Q: The target is a YCII-related domain-containing protein from Burkholderiales, possibly a single domain of it: MEFVLAFQQPPNVYETYADLLKGQQVSLAWKQYMGALAAAGVMRAGRQLDPRNASTVRVRDGQRQGQDGPSPDAHALFGGFVVINVETQAEALHWAELNPNSSAGYTEVIPVLTIIHA

The starting design is a 92-residue minibinder: SNLPNLFASEESIEFLLRKGVEAGNPKFIVNIFEGQKKFMSADQVRELIRRIERVIERAEREAKTEEDYKVIEYAKVLLELAEEALKELEAQ

Co-folded model of the target and the binder:
């Protein structure tokens, strides 16, 4: 079964990255987390994102509406994701609990739709 | 205490140990510990040791399969490394 783990970060996490020692510890924790996913053979894809430099775009009544920055309705910043292949949702939830962001932010565990055609 | 997330609970420790056994790779959680230990205080290492001990105790009571016994074996290796790290920290 495939799941997206979407890492939602509080905006103040970037203050942690600015602190040299705390930033190094967080960076190592992410490297080790990604290494564990890879070593377990469950990692399919992943990217670290830069949501503070995002843009938001929509179309309404044939008009493009856009602004610099993430969606104004967001309570957290989308900092990255992985796609994992595991046997059960329980396993996906365990991997979600283990990421370095789980204590400061939250992780959405989103099943990937499987298209099955005869 | 504020342990690294990969050691945040007995459940997370047991899960990683079991993934290491399934992969035939005891270095899973060992490499995580070795990388994180330079950021851990003696008090944090003591707390980790207590959690590993509780994982071992529960696993020994409940073990039924060959995989279960390998989880115990890997947990004991991690325990030895954490105890050695504590001795080094206390000697400073």
């Amino acid at each position: 079964m495939e799941f997206v783990l979407a890492f939602q970060q509080p905006p103040n996490v970037y203050e942690t990255y600015a602190d040299l020692l705390k930033g190094q510890q967080v960076s190592l924790a992410w490297k080790q987390y990604m290494g564990a996913l890879a070593a377990a053979g469950v990692m399919r894809a992943g990217r670290q994102l830069d949501p503070r430099n995002a843009s938001t775009v929509r179309v309404r009544d044939g008009q493009r509406q856009g602004q610099d920055g993430p969606s104004p309705d967001a309570h957290a910043l989308f900092g990255g994701f992985v796609v994992i292949n595991v046997e059960t949702q329980a396993e996906a939830l365990h991997w979600a609990e283990l990421n370095p962001n789980s204590s400061a932010g939250y992780t959405e565990v989103i099943p990937v739709l499987t298209i099955i055609h005869a | 205490s504020n342990l690294p997330n990969l050691f945040a609970s007995e459940e997370s420790i047991e899960f990683l140990l079991r993934k290491g056994v399934e992969a035939g790779n005891p270095k899973f959680i060992v490499n995580i510990f070795e990388g994180q230990k330079k950021f851990m205080s003696a008090d944090q290492v003591r707390e980790l040791i207590r959690r590993i001990e509780r994982v071992i105790e529960r696993a020994e009571r409940e073990a039924k399969t060959e995989e279960d016994y390998k989880v115990i074996e890997y947990a004991k290796v991690l325990l030895e490394l954490a105890e050695e790290a504590l001795k080094e920290l206390e000697a400073q």

Where do they meet?

A: The binder's first helix lies against a target helix bearing Glu91, His94, Trp95 and Leu98. Its second helix follows the helical stretch from target Gln25 to Ala40, and its N-terminal loop reaches target Asn99, Pro100 and Ser102. Every structure and outcome here is computed, with no laboratory measurement behind it.

Q: Each step starts from the best design so far, the baseline. The first pairs N5H with F15K. Binder Asn5, in the loop, hydrogen-bonds to target Ser102 and the backbone of Asn99 and Pro100. Binder Phe15, in helix 1, rests on target His94, Trp95 and Leu98. Does the pair help or hurt?

A: It hurts predicted binding, so the baseline stays. No reliable pose emerges. Putting a charge against a largely nonpolar patch is plausibly costly, but the two mutations cannot be judged separately.

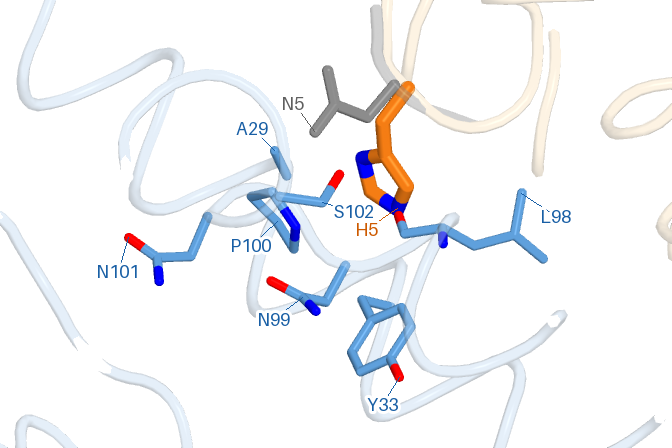
N5H, overlaid on the earlier pose near target Asn99, Pro100 and Ser102, with the old side chain gray, the new one orange and target residues blue. Throughout, dashed lines are the polar contacts of just the one model drawn; the description keeps to bonds found in a majority of the models.

Q: Binder Ile32, in helix 2, only grazes target Gln32 and Ala36. Suppose I claim that I32T makes a better binder. Agree or disagree?

A: Agree, it is predicted to bind better and becomes the baseline. The threonine packs against target Gln32 and hydrogen-bonds to it through the binder's backbone. Binder Ala23 and Asn25 also gain contact with target Ala40 and Ala39, respectively. A smaller, more polar residue may let this helix settle beside the glutamine.

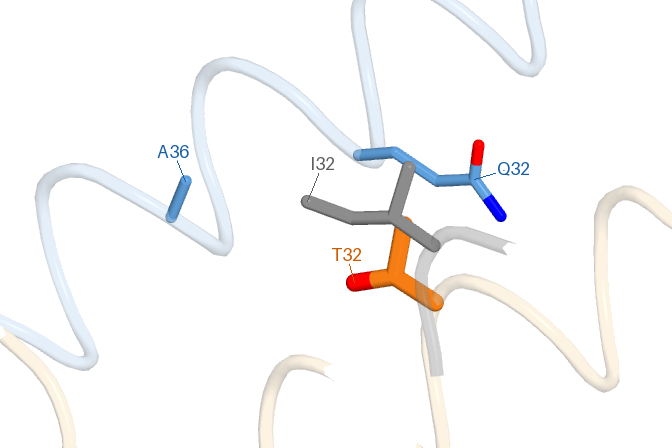
I32T beside target Gln32 and Ala36.

Q: Binder Leu16, in helix 1, leans on target Trp95. What does L16F do to binding?

A: It greatly weakens predicted binding and is dropped. There is no dependable pose to inspect, though the rigid ring may be too bulky for the space beside the tryptophan.

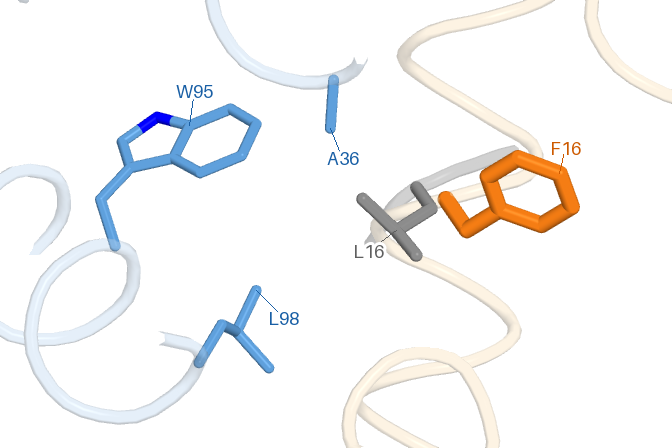
L16F, overlaid on the earlier pose, with target Ala36, Trp95 and Leu98.

Q: Binder Phe39, in helix 2, lies against target Gln25 and Leu28. If F39Y were the only difference, would binding remain the same?

A: Yes, it is expected to stay about the same, and the baseline keeps phenylalanine. Tyrosine touches the same residues, suggesting that the ring does the work and the hydroxyl adds little.

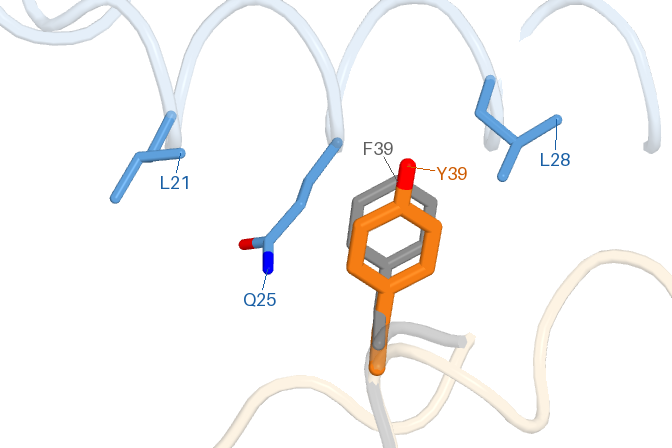
F39Y near target Leu21, Gln25 and Leu28.

Q: In the binder's loop, Leu6 now contacts target Gln32, Tyr33 and Leu98. Does L6V help or hurt?

A: It hurts in the prediction, so leucine stays. The variant cannot be placed with confidence. Valine is shorter and branches next to the backbone, which could limit its reach or alter the loop's shape.

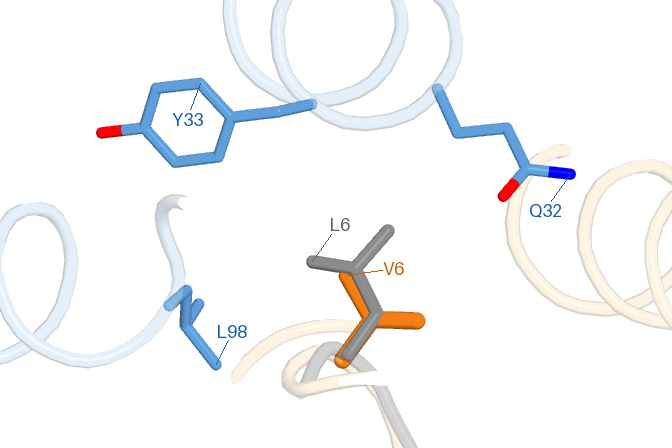
L6V among target Gln32, Tyr33 and Leu98.

Q: Binder Ser12, in helix 1, hardly reaches target Leu98. Would you agree that S12N makes a better binder?

A: Yes, modelled binding improves, and the mutation is carried forward. Asparagine hydrogen-bonds to target His94 and packs against Leu98, so its longer polar side chain seems to span a gap that serine leaves. Along the same helix, binder Leu16 gains contact with target Leu98, and binder Lys19 with target Trp95.

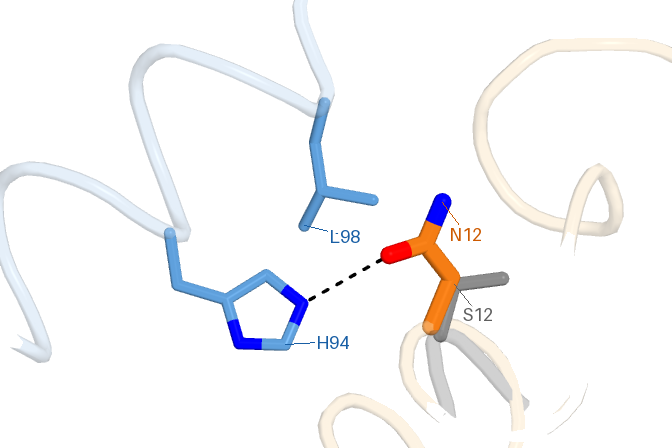
S12N beside target His94 and Leu98.

Q: On this baseline, binder Phe39 touches target Leu21 as well as Gln25 and Leu28. What does F39Y do here?

A: Nothing notable; predicted binding holds steady, and the mutation is left out. Tyrosine keeps target Gln25 and Leu28 but loses Leu21, and again its hydroxyl finds no hydrogen-bond partner on the target.

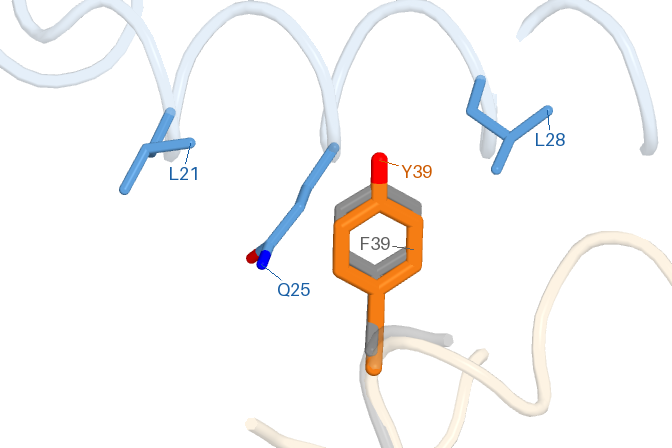
F39Y with target Leu21, Gln25 and Leu28.

Q: Binder Lys19, in helix 1, forms a salt bridge with target Glu91 and lies against both it and Trp95. With K19H alone, would binding remain the same?

A: No, it is predicted to fall sharply, so lysine stays. No trustworthy pose results. Histidine is shorter and mostly uncharged at neutral pH, so it probably cannot replace the salt bridge.

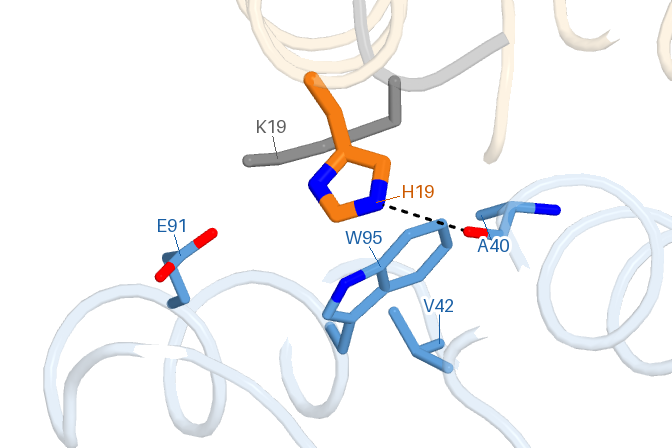
K19H near target Glu91 and Trp95.

Q: Binder Ala23, also in helix 1, touches target Ala40. Does A23G help or hurt?

A: Neither, by the prediction, and alanine is retained. Glycine only brushes target Ala39 and Ala40, which suggests that the lost methyl contact contributes little.

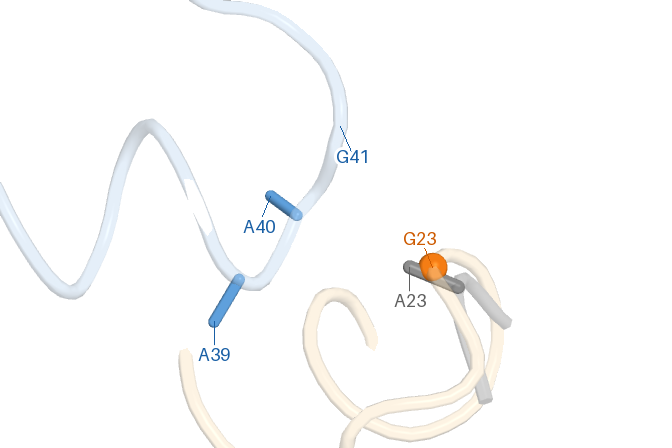
A23G beside target Ala39, Ala40 and Gly41.

Q: Binder Phe15 still rests on target His94, Trp95 and Leu98. My claim is that F15Y binds better. Agree or disagree?

A: Disagree; it is predicted to bind far worse and is discarded. Tyrosine keeps those contacts and even adds hydrogen bonds to target Glu91 and Trp95, but binder Lys19 loses its packing against both. The hydroxyl may crowd the lysine, although the contacts alone do not explain so large a drop.

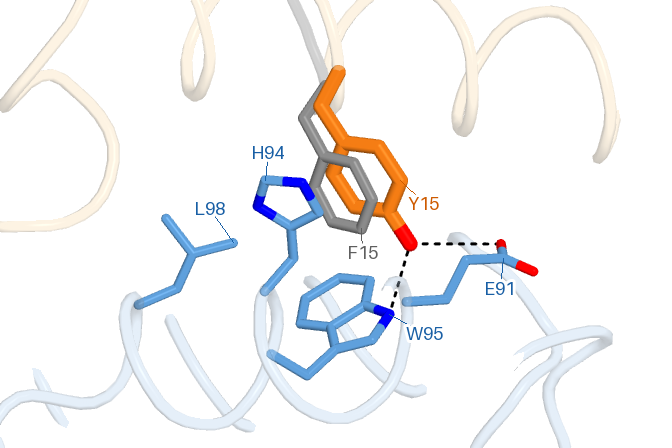
F15Y against target Glu91, His94, Trp95 and Leu98.

Q: Binder Asn5 hydrogen-bonds to target Ser102 and the Asn99 backbone, while binder Phe28, in helix 2, covers target Gly35, Ala36 and Ala39. What do N5T and F28Q do together?

A: Computed binding holds about steady, so the pair is not adopted. Threonine trades the hydrogen bonds for contact with target Leu98, and glutamine keeps target Gly35 and Ala39. Both mutations could be neutral, or their effects could cancel.

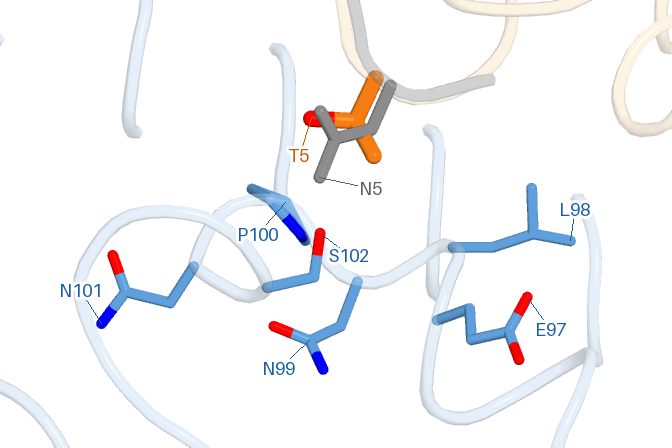
N5T near target Leu98, Asn99 and Ser102.

Q: Now F28Q, facing that same patch, comes with L6Q. Binder Leu6 currently touches target Gln32 and Leu98. If these were the only differences, would binding remain the same?

A: No, it is predicted to increase, and both enter the baseline. Binder Gln28 keeps the ring's contacts and adds a hydrogen bond to the backbone of target Gln32, while binder Gln6 only skims the surface. The new bond may contribute, but neither mutation can be credited alone.

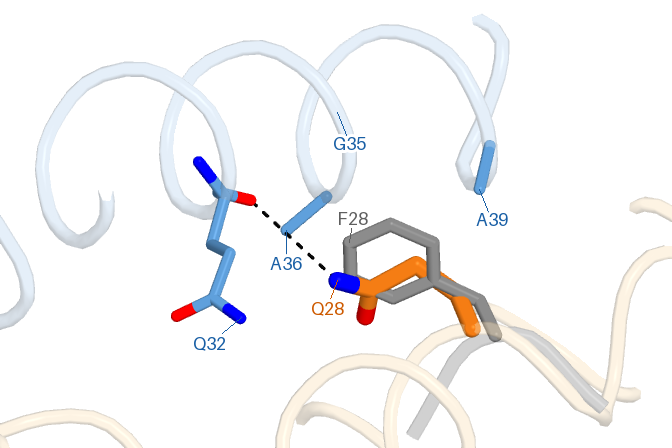
F28Q with target Gln32, Gly35, Ala36 and Ala39.

Q: Binder Asn5 retains its hydrogen bonds and touches target Leu98, while binder Phe39 rests on target Gln25. Does combining N5V and F39N help or hurt?

A: It hurts predicted binding badly, and neither is kept. The pose is uncertain. Valine cannot make side-chain hydrogen bonds and asparagine lacks the ring's broad surface, so either loss, or both, could be responsible.

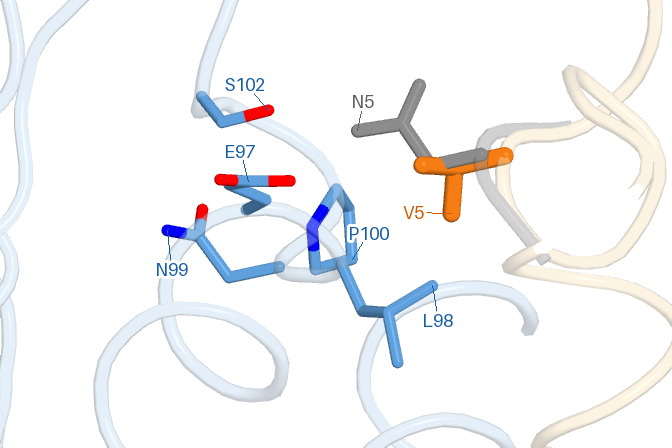
N5V, overlaid on the earlier pose, near target Leu98, Asn99 and Ser102.

Q: Binder Pro26, in a loop, has no lasting target contact, and binder Thr32 packs and hydrogen-bonds with target Gln32. Say I claim that P26K with T32I binds better. Do you agree?

A: No, the pair is predicted to bind far worse, and the baseline stands. The lysine makes no lasting contact either, and isoleucine keeps threonine's contacts. Elsewhere, hydrogen bonds to target Ser102 and the Ala39 backbone disappear, as does contact with Ala40. Undoing the earlier threonine gain probably matters, and losing proline may loosen the loop, but their shares are unknown.

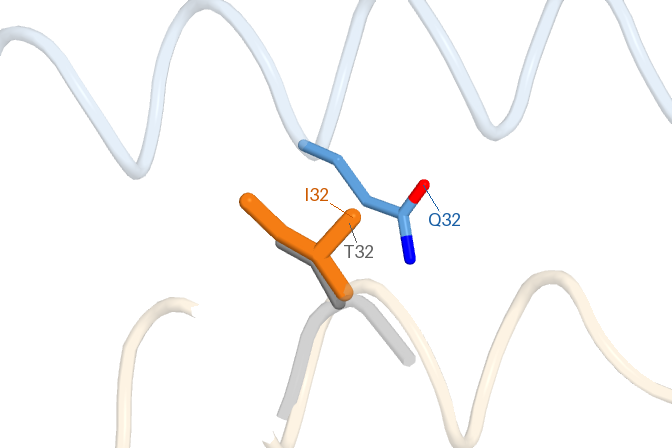
T32I beside target Gln32.

Q: Binder Gln6 lightly brushes target Gln32, Tyr33, Ala36 and Leu98. What does Q6E do to binding?

A: It severely weakens modelled binding, so glutamine stays. No convincing pose is found. Glutamate is nearly the same shape, so the likely problem is a negative charge in uncharged surroundings, or the loss of the amide's hydrogen-bond donor.

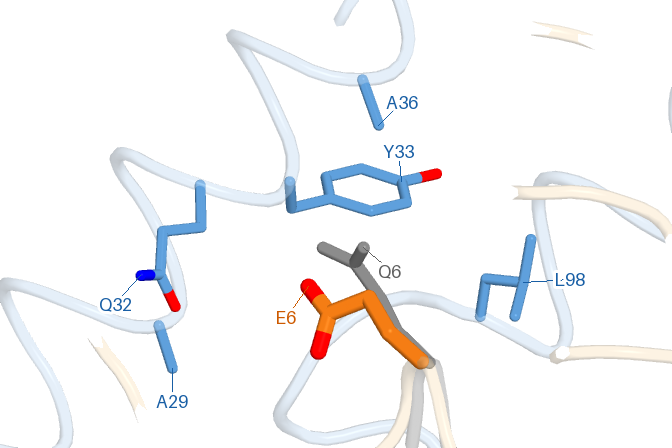
Q6E, overlaid on the earlier pose, among target Gln32, Tyr33, Ala36 and Leu98.

Q: Binder Asn5 touches target Leu98 and bonds to Ser102 and the Asn99 backbone. If N5Q were the only change, would binding remain the same?

A: No, it is expected to increase, making this the new baseline. Glutamine keeps the bond to target Ser102, packs against Leu98 and Asn99, and hydrogen-bonds to the Glu97 backbone. The extra methylene appears to position the amide better. The gain comes even though binder Gln28 loses its bond to the target backbone.

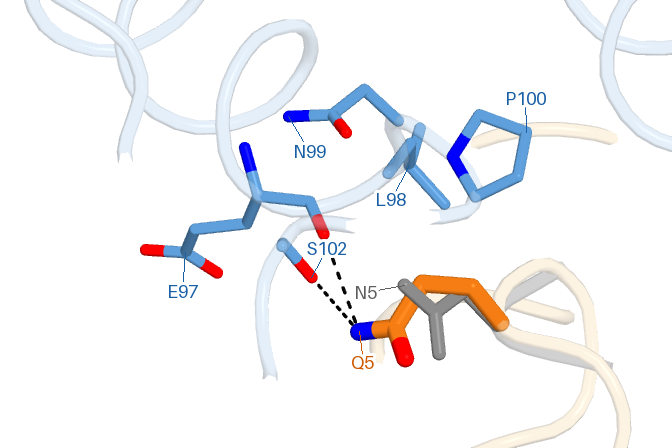
N5Q with target Glu97, Leu98, Asn99 and Ser102.

Q: Binder Gln5 holds those contacts, and binder Gln28 lies over target Gly35, Ala36 and Ala39. Does Q5R with Q28S help or hurt?

A: It hurts, according to the prediction, and is set aside. Arginine lies along target Glu97 through Pro100 without glutamine's hydrogen bonds, and serine scarcely reaches target Ala36 and Ala39. Binder Gln6 also loses a bond that it makes in the baseline to the backbone of target Gln32. Any of these losses might contribute.

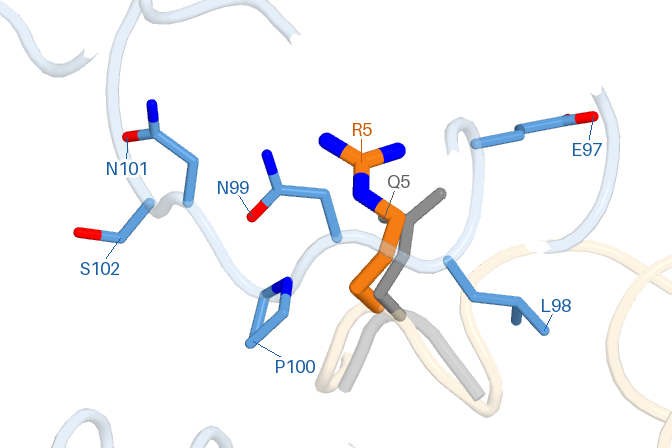
Q5R alongside target Glu97 through Ser102.

Q: Binder Phe15 now contacts target Glu91, His94, Trp95 and Leu98. I claim that F15L makes a better binder. Agree or disagree?

A: Disagree; predicted binding is far worse, and phenylalanine stays. No reliable pose emerges. Since leucine and tyrosine both fare poorly, this patch seems to need a flat ring without a polar tip, and hydrophobicity alone appears insufficient.

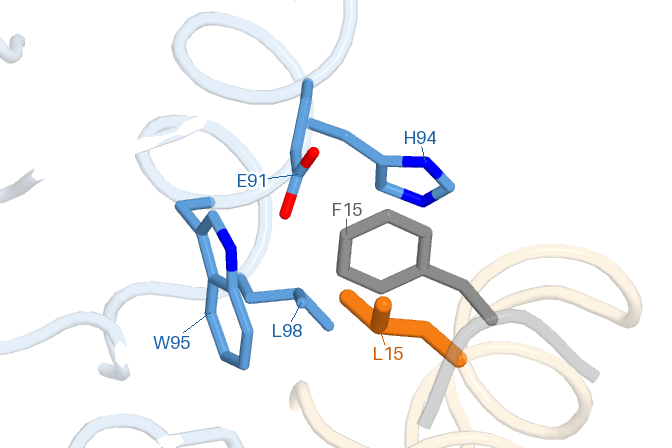
F15L, overlaid on the earlier pose, against target Glu91, His94, Trp95 and Leu98.

Q: Which design comes out best overall?

A: The one carrying N5Q, L6Q, S12N, F28Q and I32T, which is predicted to bind far better than the start and has a confidently modelled interface: SNLPQQFASEENIEFLLRKGVEAGNPKQIVNTFEGQKKFMSADQVRELIRRIERVIERAEREAKTEEDYKVIEYAKVLLELAEEALKELEAQ

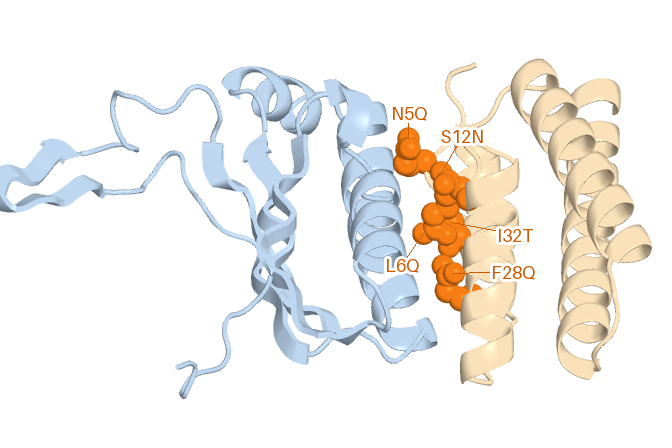
The whole final complex, with the target pale blue, the binder pale orange and side chains that differ from the start as orange spheres.

Q: What does this target want from a binder?

A: Around target Trp95 and Leu98, the predictions favor closely fitted nonpolar side chains, binder Phe15 and Leu16. Polar partners flank them: binder Asn12 hydrogen-bonds to target His94, and the long, positive Lys19 of the binder pairs with target Glu91.

In the binder's loop, they favor neutral amides, with Gln5 reaching target Ser102 and the Glu97 backbone. Along helix 2, they favor the small, polar binder Thr32 against target Gln32. Binder Gln6 and Gln28, the latter lying over the target's glycine and alanines, are supported as a pair. Binder position 39 accepts phenylalanine or tyrosine, and position 23 accepts alanine or glycine.

On the binder, the predictions argue against leucine or tyrosine at 15, phenylalanine at 16, histidine at 19, and valine or glutamate at 6. They also caution against judging a mutation by added hydrogen bonds alone, since these can come with lost packing next door.